Engineer: What is the target?

Analyst: It is a bacterial DUF6891 domain-containing protein, or possibly one domain of it. The site is a largely acidic surface of helices and loops, with tyrosines among the charged side chains.

Engineer: The target sequence is: MNDTDKYILDTIRTYVWSDFYDASDVLQVIDDILEDKADEAMLRSAVAPEFEKKAIAEASWPNETDCDRLDRAFDQLNENGIIALQNAGYTMSDGLSDVGEELQQRGRANAKGYCFYHGQDLERAVSGGGLMIAFGDLDDDKTAKTKIGSLVRDVFESHGFSTEWNGDPETRIGIPNIEWKRRKSR

The starting design, a 90-residue minibinder, is: MEIDDEELKERYKELIEIIFSLHPFIDIEDFDPDKVREKRRLKRIYFLRVFFIMSILREKGDKENLEQLKKVVKETGGDFFTDDDLPDLL

Predicted structure:
């Protein structure tokens, strides 16, 4: 097994265990990053067994996982005037664009700030590196941005997360000890 | 690591070509949902390939090229991981 195969297998595992991507999505990622030296047949055949491994593991997980608490924290933030988005694009600019679209739909009077994590943050979290949460206000005001950061941090802490944040509106809020166990929805 | 120095140089050159071809599209806003989806797919391909090469550079101890690639990632809108966040290539 060459390094290209190992890297693509690691990507398959990360995307399967994230629970944001179905089998057709993972096969598309293989198509997108496949190289001539890769064992295509082996890589495609690895997708279904990895989903099966995850499905078996789900039975051993607690009834309430960190990902269930994360979903509830995001729901609470959205109920409290925060545009709160999970897996928003793949970069900061994608996440900010998604916030902008959501703001247009909700109306500016109905939102006071935002938070999100994007696809690179998701990949890090699935791999055990913790989750980073971007946040901000809607007027580019550092005092308001800091207040939004404090609100977002406090909501995550109220759902049982330990957070890392120095109070600087120019940094992101870390959730270093999140365990990524996300069950397939029905 | 199974990649020798000549293969690493070719991978690094290939990465620079990918950056050049995709860079004009990474930060361009698009209001067509199909074009936004395609742009995001290409951006993900770009970063997945970048992270692969960064993992190789880390394993080889090539700190100079790793630091150069970190700068390119940051300039193209990627969230930089620490060296510990890069995948292990066993």
């Amino acid at each position: 097994m060459n390094d290209t195969d190992k890297y693509i297998l690691d990507t398959i595992r990360t995307y399967v265990w994230s629970d944001f991507y179905d089998a057709s999505d993972v096969l598309q990622v293989i198509d997108d990053i496949l190289e001539d030296k890769a064992d295509e047949a082996m890589l495609r055949s690895a997708v279904a067994p990895e989903f099966e491994k995850k499905a078996i593991a789900e039975a051993s997980w607690p009834n309430e996982t960190d990902c269930d608490r994360l979903d509830r924290a995001f729901d609470q933030l959205n109920e409290n005037g925060i545009i709160a988005l999970q897996n928003a694009g793949y970069t900061m600019s994608d996440g900010l664009s998604d916030v902008g679209e959501e703001l247009q739909q909700r109306g500016r009077a109905n939102a006071k700030g935002y938070c999100f994590y994007h696809g690179q943050d998701l990949e890090r979290a699935v791999s055990g590196g913790g989750l980073m949460i971007a946040f901000g206000d809607l007027d580019d005001d550092k005092t308001a941005k800091t207040k939004i950061g404090s609100l977002v941090r406090d909501v995550f802490e109220s759902h049982g997360f330990s957070t890392e944040w120095n109070g600087d509106p120019e940094t992101r809020i870390g959730i270093p000890n999140i365990e990524w166990k996300r069950r397939k929805s029905r | 690591m199974e990649i020798d120095d000549e293969e690493l140089k070719e991978r690094y050159k290939e990465l620079i070509e990918i950056i050049f071809s995709l860079h004009p599209f990474i930060d361009i806003e698009d209001f067509d949902p199909d074009k936004v989806r395609e742009k995001r797919r290409l951006k993900r391909i770009y970063f997945l390939r970048v992270f692969f090469i960064m993992s190789i550079l880390r394993e080889k101890g090539d700190k100079e090229n790793l630091e150069q690639l970190k700068k390119v990632v940051k300039e193209t809108g990627g969230d930089f991981f620490t060296d510990d966040d890069l995948p292990d290539l066993l």

How do they meet?

Analyst: All structures and binding effects here are inferred by computation, not measured. The binder's second helix lies across the site, between target D32 and E35 on one side and Y90 and D94 on the other. Its first helix and terminal loops touch the edges. Each mutant is built on, and compared with, the working design, meaning the best so far.

Engineer: What does R40L do, in the binder's second helix?

Analyst: It makes the design far less likely to bind, by the model. The arginine forms salt bridges with target D94 and D98, hydrogen-bonds to the D94 backbone and rests against G89. Leucine can supply none of those polar interactions, which may be why no reliable bound arrangement emerges.

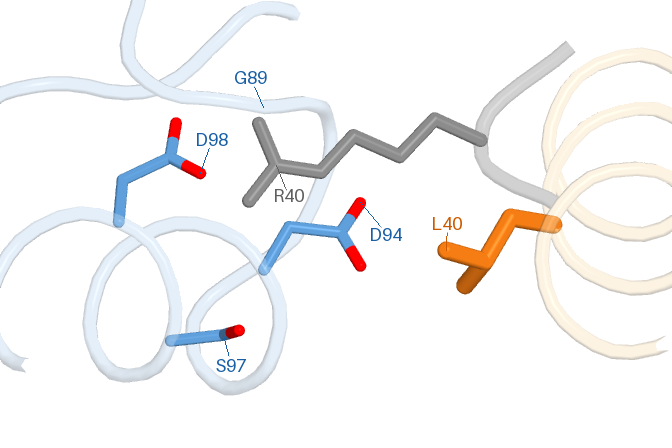
R40L near target G89, D94, S97 and D98, with the old side chain gray, the new one orange and target residues blue. These views use one predicted model apiece and draw its polar contacts as dashes; only those that persist from model to model count as bonds in the text.

Engineer: And R40E/F47Q, both in that helix?

Analyst: The pair is predicted to be very harmful, and again the binder's placement is uncertain. Glutamate would bring negative charge toward the target's aspartates, while glutamine removes a ring that lies against target Y90 and T91. Either could contribute.

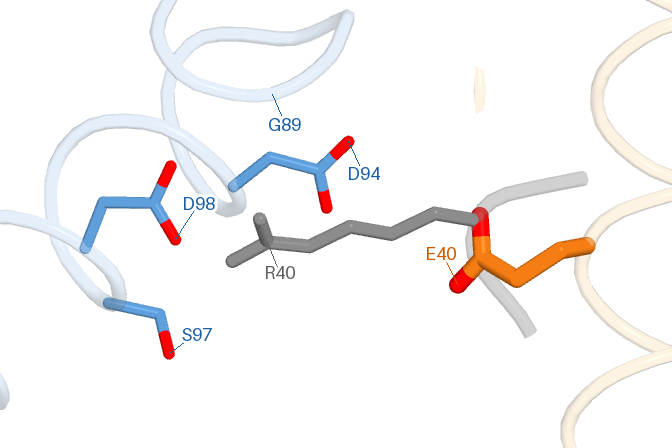
R40E beside target G89, D94, S97 and D98.

Engineer: What about I3V, in the opening loop?

Analyst: This mutant is expected to be a stronger binder and becomes the working design. The isoleucine touches target D3, whereas the shorter valine has no consistent partner, and binder L48 loses contact with target T11. These contacts do not explain the gain.

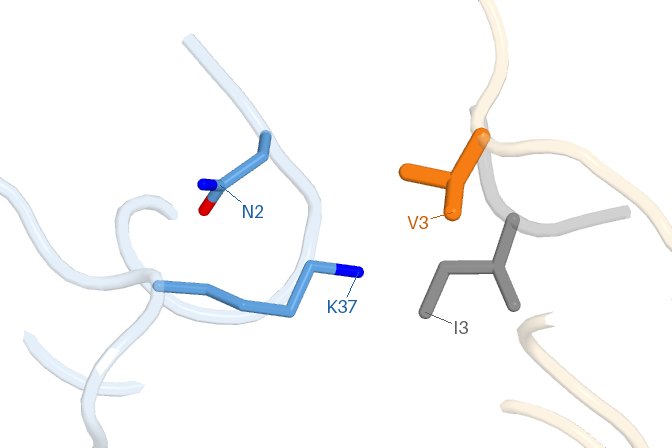
I3V near target N2 and K37, with the old binder overlaid on the new pose.

Engineer: How does R41Y fare, in the second helix?

Analyst: It is less likely to bind, by the model. Tyrosine still lies against target D32, but a hydrogen bond replaces the salt bridge. Binder R49 also loses its salt bridge to target E35. Despite new contacts elsewhere, giving up charge pairing on this acidic patch seems costly.

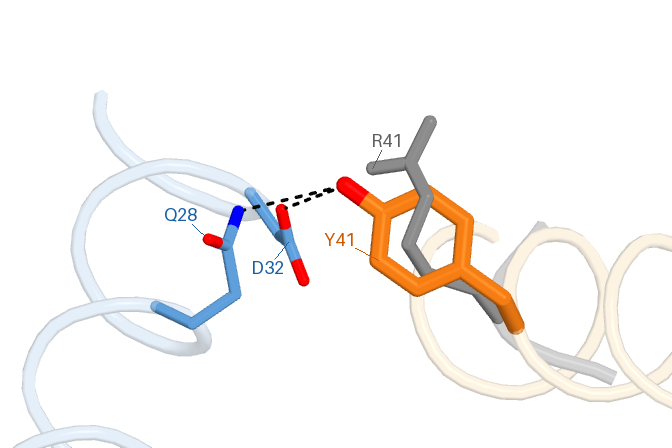
R41Y with target Q28 and D32.

Engineer: And D85Y/P87V, in the binder's tail?

Analyst: Expect a weaker binder. Tyrosine stays against target R124 but cannot keep the aspartate's salt bridge, and valine gives up the proline's contact with target Y7. The binder also shifts, so the cost cannot be assigned to either change.

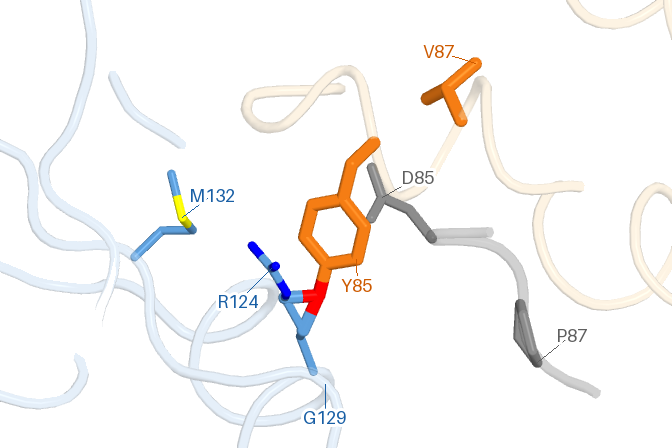
D85Y/P87V with target R124, G129 and M132, the old binder overlaid on the new pose.

Engineer: What happens with R40H?

Analyst: The change is predicted to be harmful, so R40 stays. Histidine sits against target G89 and D94, but loses the backbone hydrogen bond and both salt bridges. Being shorter and mostly uncharged, it probably cannot replace arginine's interactions in this design, though it does avoid the loss of a defined pose seen with leucine.

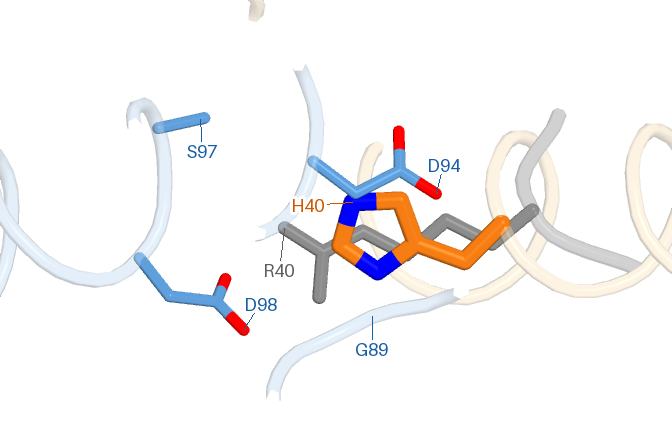
R40H alongside target G89, D94, S97 and D98.

Engineer: What of R11N, in the first helix?

Analyst: It is predicted to be harmless, with no gain to carry forward. The salt bridge to target E35 gives way to a backbone hydrogen bond with target K37, and binder L48 and L89 pick up contacts. These may compensate, or the salt bridge may contribute little.

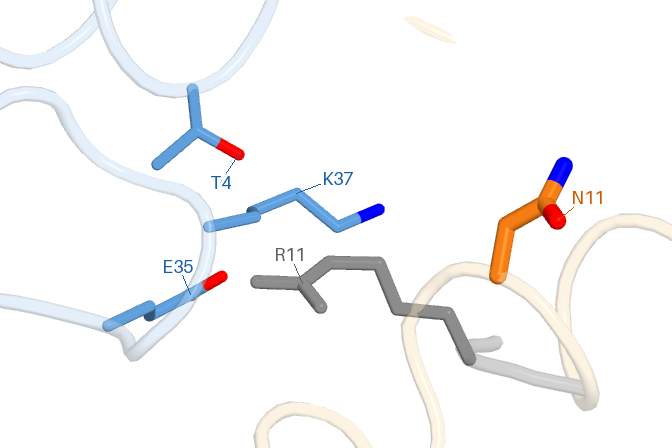
R11N near target T4, E35 and K37.

Engineer: And F52M, farther along the second helix?

Analyst: This mutant is more likely to bind, by the model, so the working design now carries I3V/F52M. Methionine keeps contact with target T4 and Y7, exchanging D3 for E35. The binder shifts, bringing its F51 and S55 against target Y7 and its I56 against target D3, while its D79 loses hydrogen bonds. Replacing a rigid ring with a flexible chain may let the helix settle better.

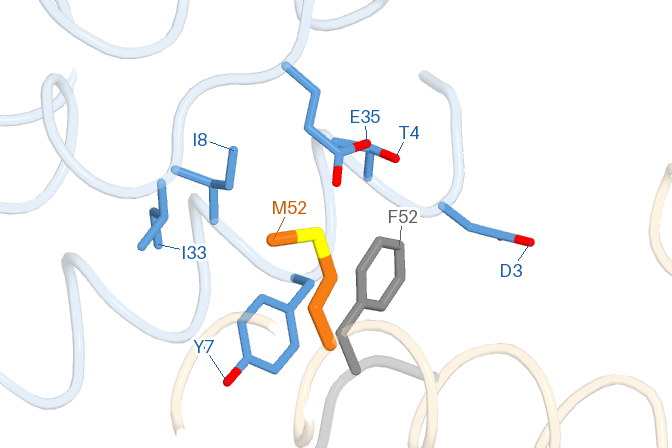
F52M among target D3, T4, Y7, I8, I33 and E35.

Engineer: What about K43F/T82N, in the second helix and the tail?

Analyst: Together they are expected to give a weaker binder. The lysine hydrogen-bonds to target T91 and S93 and forms a salt bridge with D94, while phenylalanine finds no lasting contact. Binder position 82 only grazes target S93 either way. Losing the lysine is the likelier cause, though it is not changed alone.

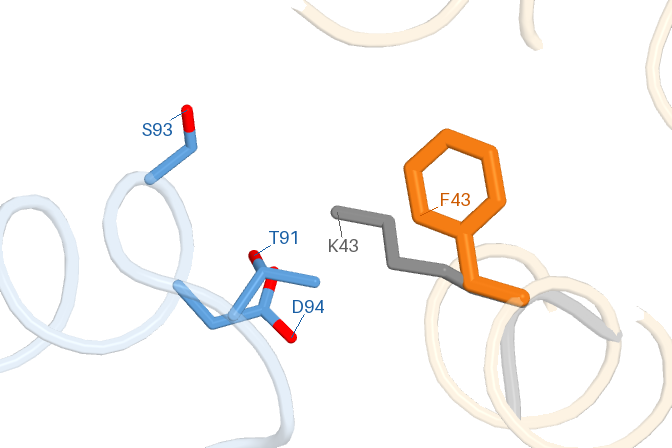
K43F beside target T91, S93 and D94.

Engineer: How does F51D compare, in the second helix?

Analyst: It is about as likely to bind, by the model, and F51 is retained. The phenylalanine lies against target Y7 and Q120. Aspartate loses Q120 but stays against Y7 and adds a hydrogen bond to it, which may make up for the missing ring.

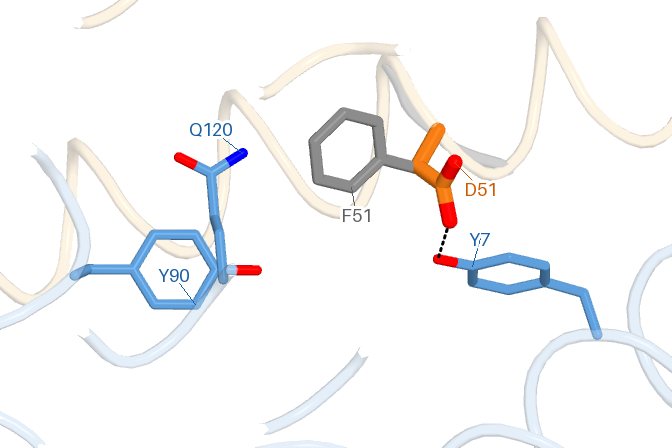
F51D with target Y7, Y90 and Q120.

Engineer: And D84Q, in the tail?

Analyst: That change is predicted to be harmful. The aspartate touches target M92, while glutamine has no regular partner. The binder moves, and its D79 comes near target D121, a like charge. The aspartate may help position the tail, although the contacts leave this uncertain.

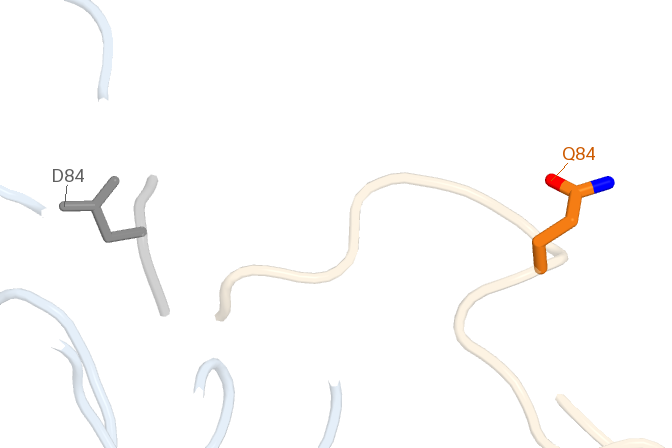
D84Q with the old binder overlaid on the new pose and no target residue near enough to draw.

Engineer: What does R44M do, midway along the second helix?

Analyst: A much weaker binder is expected. Both side chains lie against target Y15 and Y90, so the contacts alone do not explain it. Arginine's positive charge may matter beside those aromatic rings and on such an acidic surface.

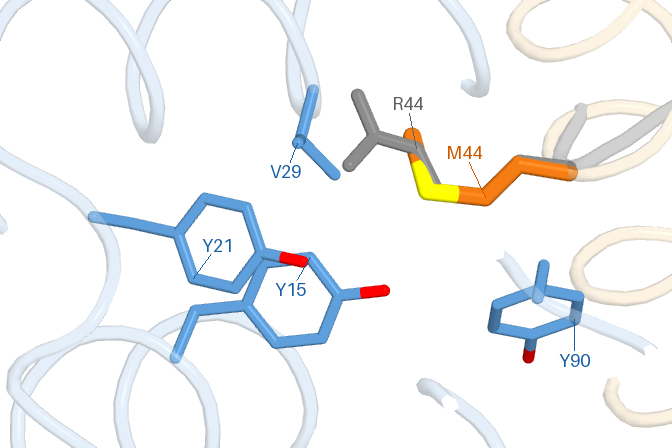
R44M among target Y15, Y21, V29 and Y90.

Engineer: And next door, I45F?

Analyst: This mutant is far less likely to bind, by the model. Phenylalanine still touches target D32, but binder E7 loses its salt bridge to target K37, and binder D85 loses contacts with target T91 and M92. The ring may be too bulky here, disturbing distant parts of the interface.

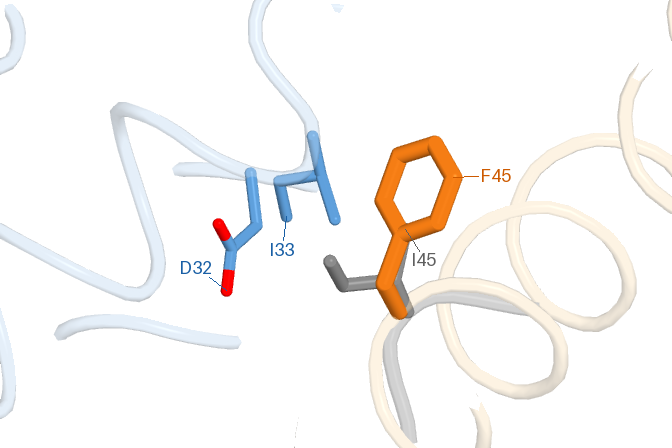
I45F next to target D32 and I33.

Engineer: What about M52E?

Analyst: It is predicted to be harmless but no better, so methionine stays. Glutamate keeps contact with target Y7 and hydrogen-bonds to target T4, but sits close to the negative charge of target E35. Those effects may cancel. Like methionine it is flexible and unbranched, so shape may matter more here than hydrophobicity.

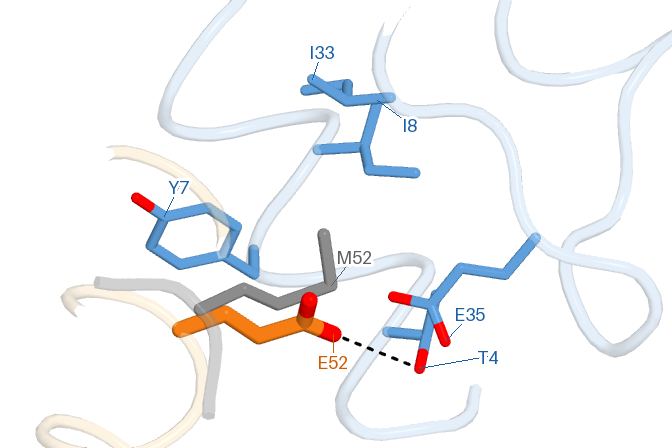
M52E among target T4, Y7, I8, I33 and E35.

Engineer: How does I45T/D84Q fare?

Analyst: The combination is expected to be a weaker binder. Threonine keeps contact with target D32 and adds a hydrogen bond to it. In the tail, glutamine loses target M92, and binder D85 lets go of target T91 and M92. Since D84Q alone is predicted to be harmful, this result cannot show whether threonine helps or hurts.

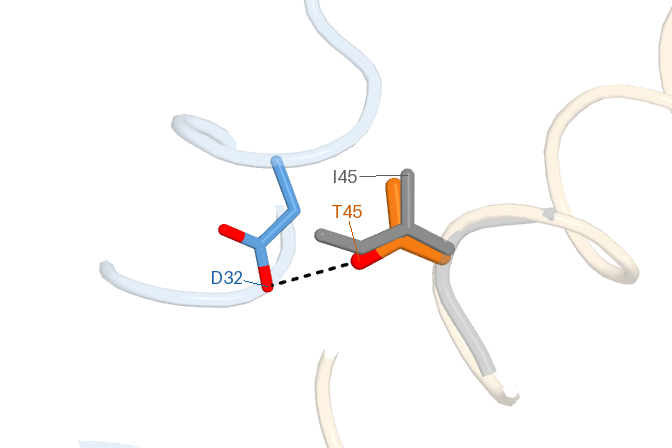
I45T beside target D32.

Engineer: And F51L?

Analyst: The model rates it less likely to bind. Leucine only skims target Y7, Y90 and E123, and binder M52 loses contact with target T4. Phenylalanine and aspartate both engage target Y7, suggesting that this contact counts for more than simply being nonpolar.

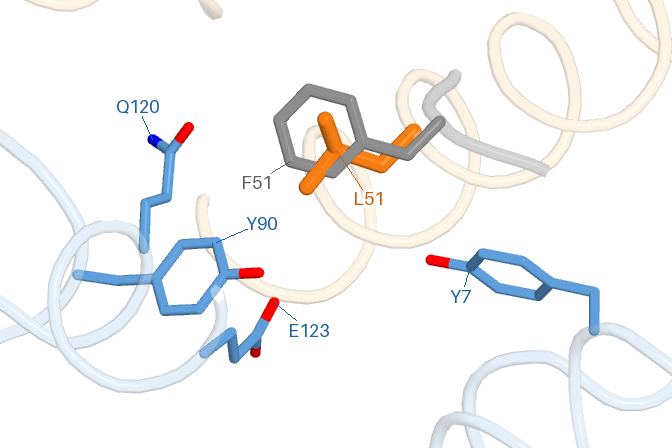
F51L near target Y7, Y90, Q120 and E123.

Engineer: What happens with R40H/I45T?

Analyst: The pair is predicted to be helpful and enters the working design. Histidine sits against target G89 and D94 without arginine's salt bridges, and threonine hydrogen-bonds to target D32. Binder R11, F31 and K43 gain contacts with target E35, Q104 and D94, respectively. Threonine's small polar side chain plausibly suits the aspartate, but neither change can take sole credit. I45T never appears alone, and the earlier R40H mutant lacks F52M.

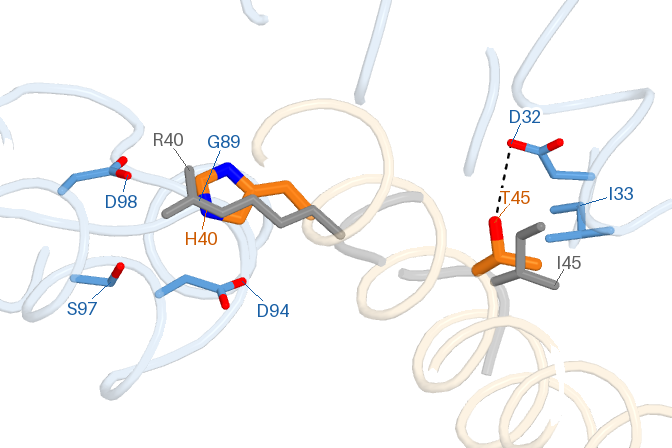
R40H/I45T with target D32, I33, G89, D94, S97 and D98.

Engineer: Which design is best overall?

Analyst: That one, carrying I3V/R40H/I45T/F52M. By the model, it is far more likely to bind than the start, and its interface is confidently predicted. Its sequence is: MEVDDEELKERYKELIEIIFSLHPFIDIEDFDPDKVREKHRLKRTYFLRVFMIMSILREKGDKENLEQLKKVVKETGGDFFTDDDLPDLL

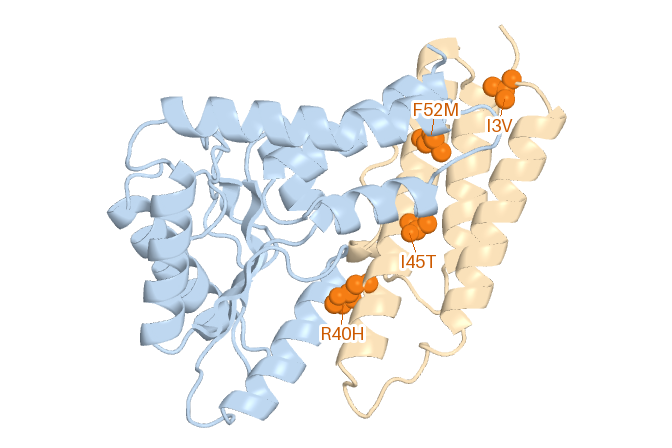
The final complex, with the target pale blue, the binder pale orange and side chains differing from the start shown as orange spheres.

Engineer: So what does this target want from a binder?

Analyst: The predictions favor a helix presenting positive charges to the acidic surface: binder R41 at target D32, K43 at D94, and R44 against Y15 and Y90, also pairing with D32 in the final design. Binder F47 and L48 supply nonpolar contact with target Y90 and I33, though neither is varied alone.

On the binder, position 40 favors arginine, or histidine in the company of T45 and M52. Position 45 suits a compact side chain, with threonine able to hydrogen-bond to target D32. Position 51 needs to engage target Y7, by a ring or a hydrogen bond, and position 52 favors a flexible chain. Valine is preferred at position 3 for unclear reasons, and the tail is best left with D84 and D85 beside target T91 to S93.

The predictions argue most strongly against leucine at binder position 40, methionine at 44 and phenylalanine at 45. They also discourage an acid at 40 and aromatic rings at 41 or 43, although the evidence for the acid and for position 43 comes from paired changes.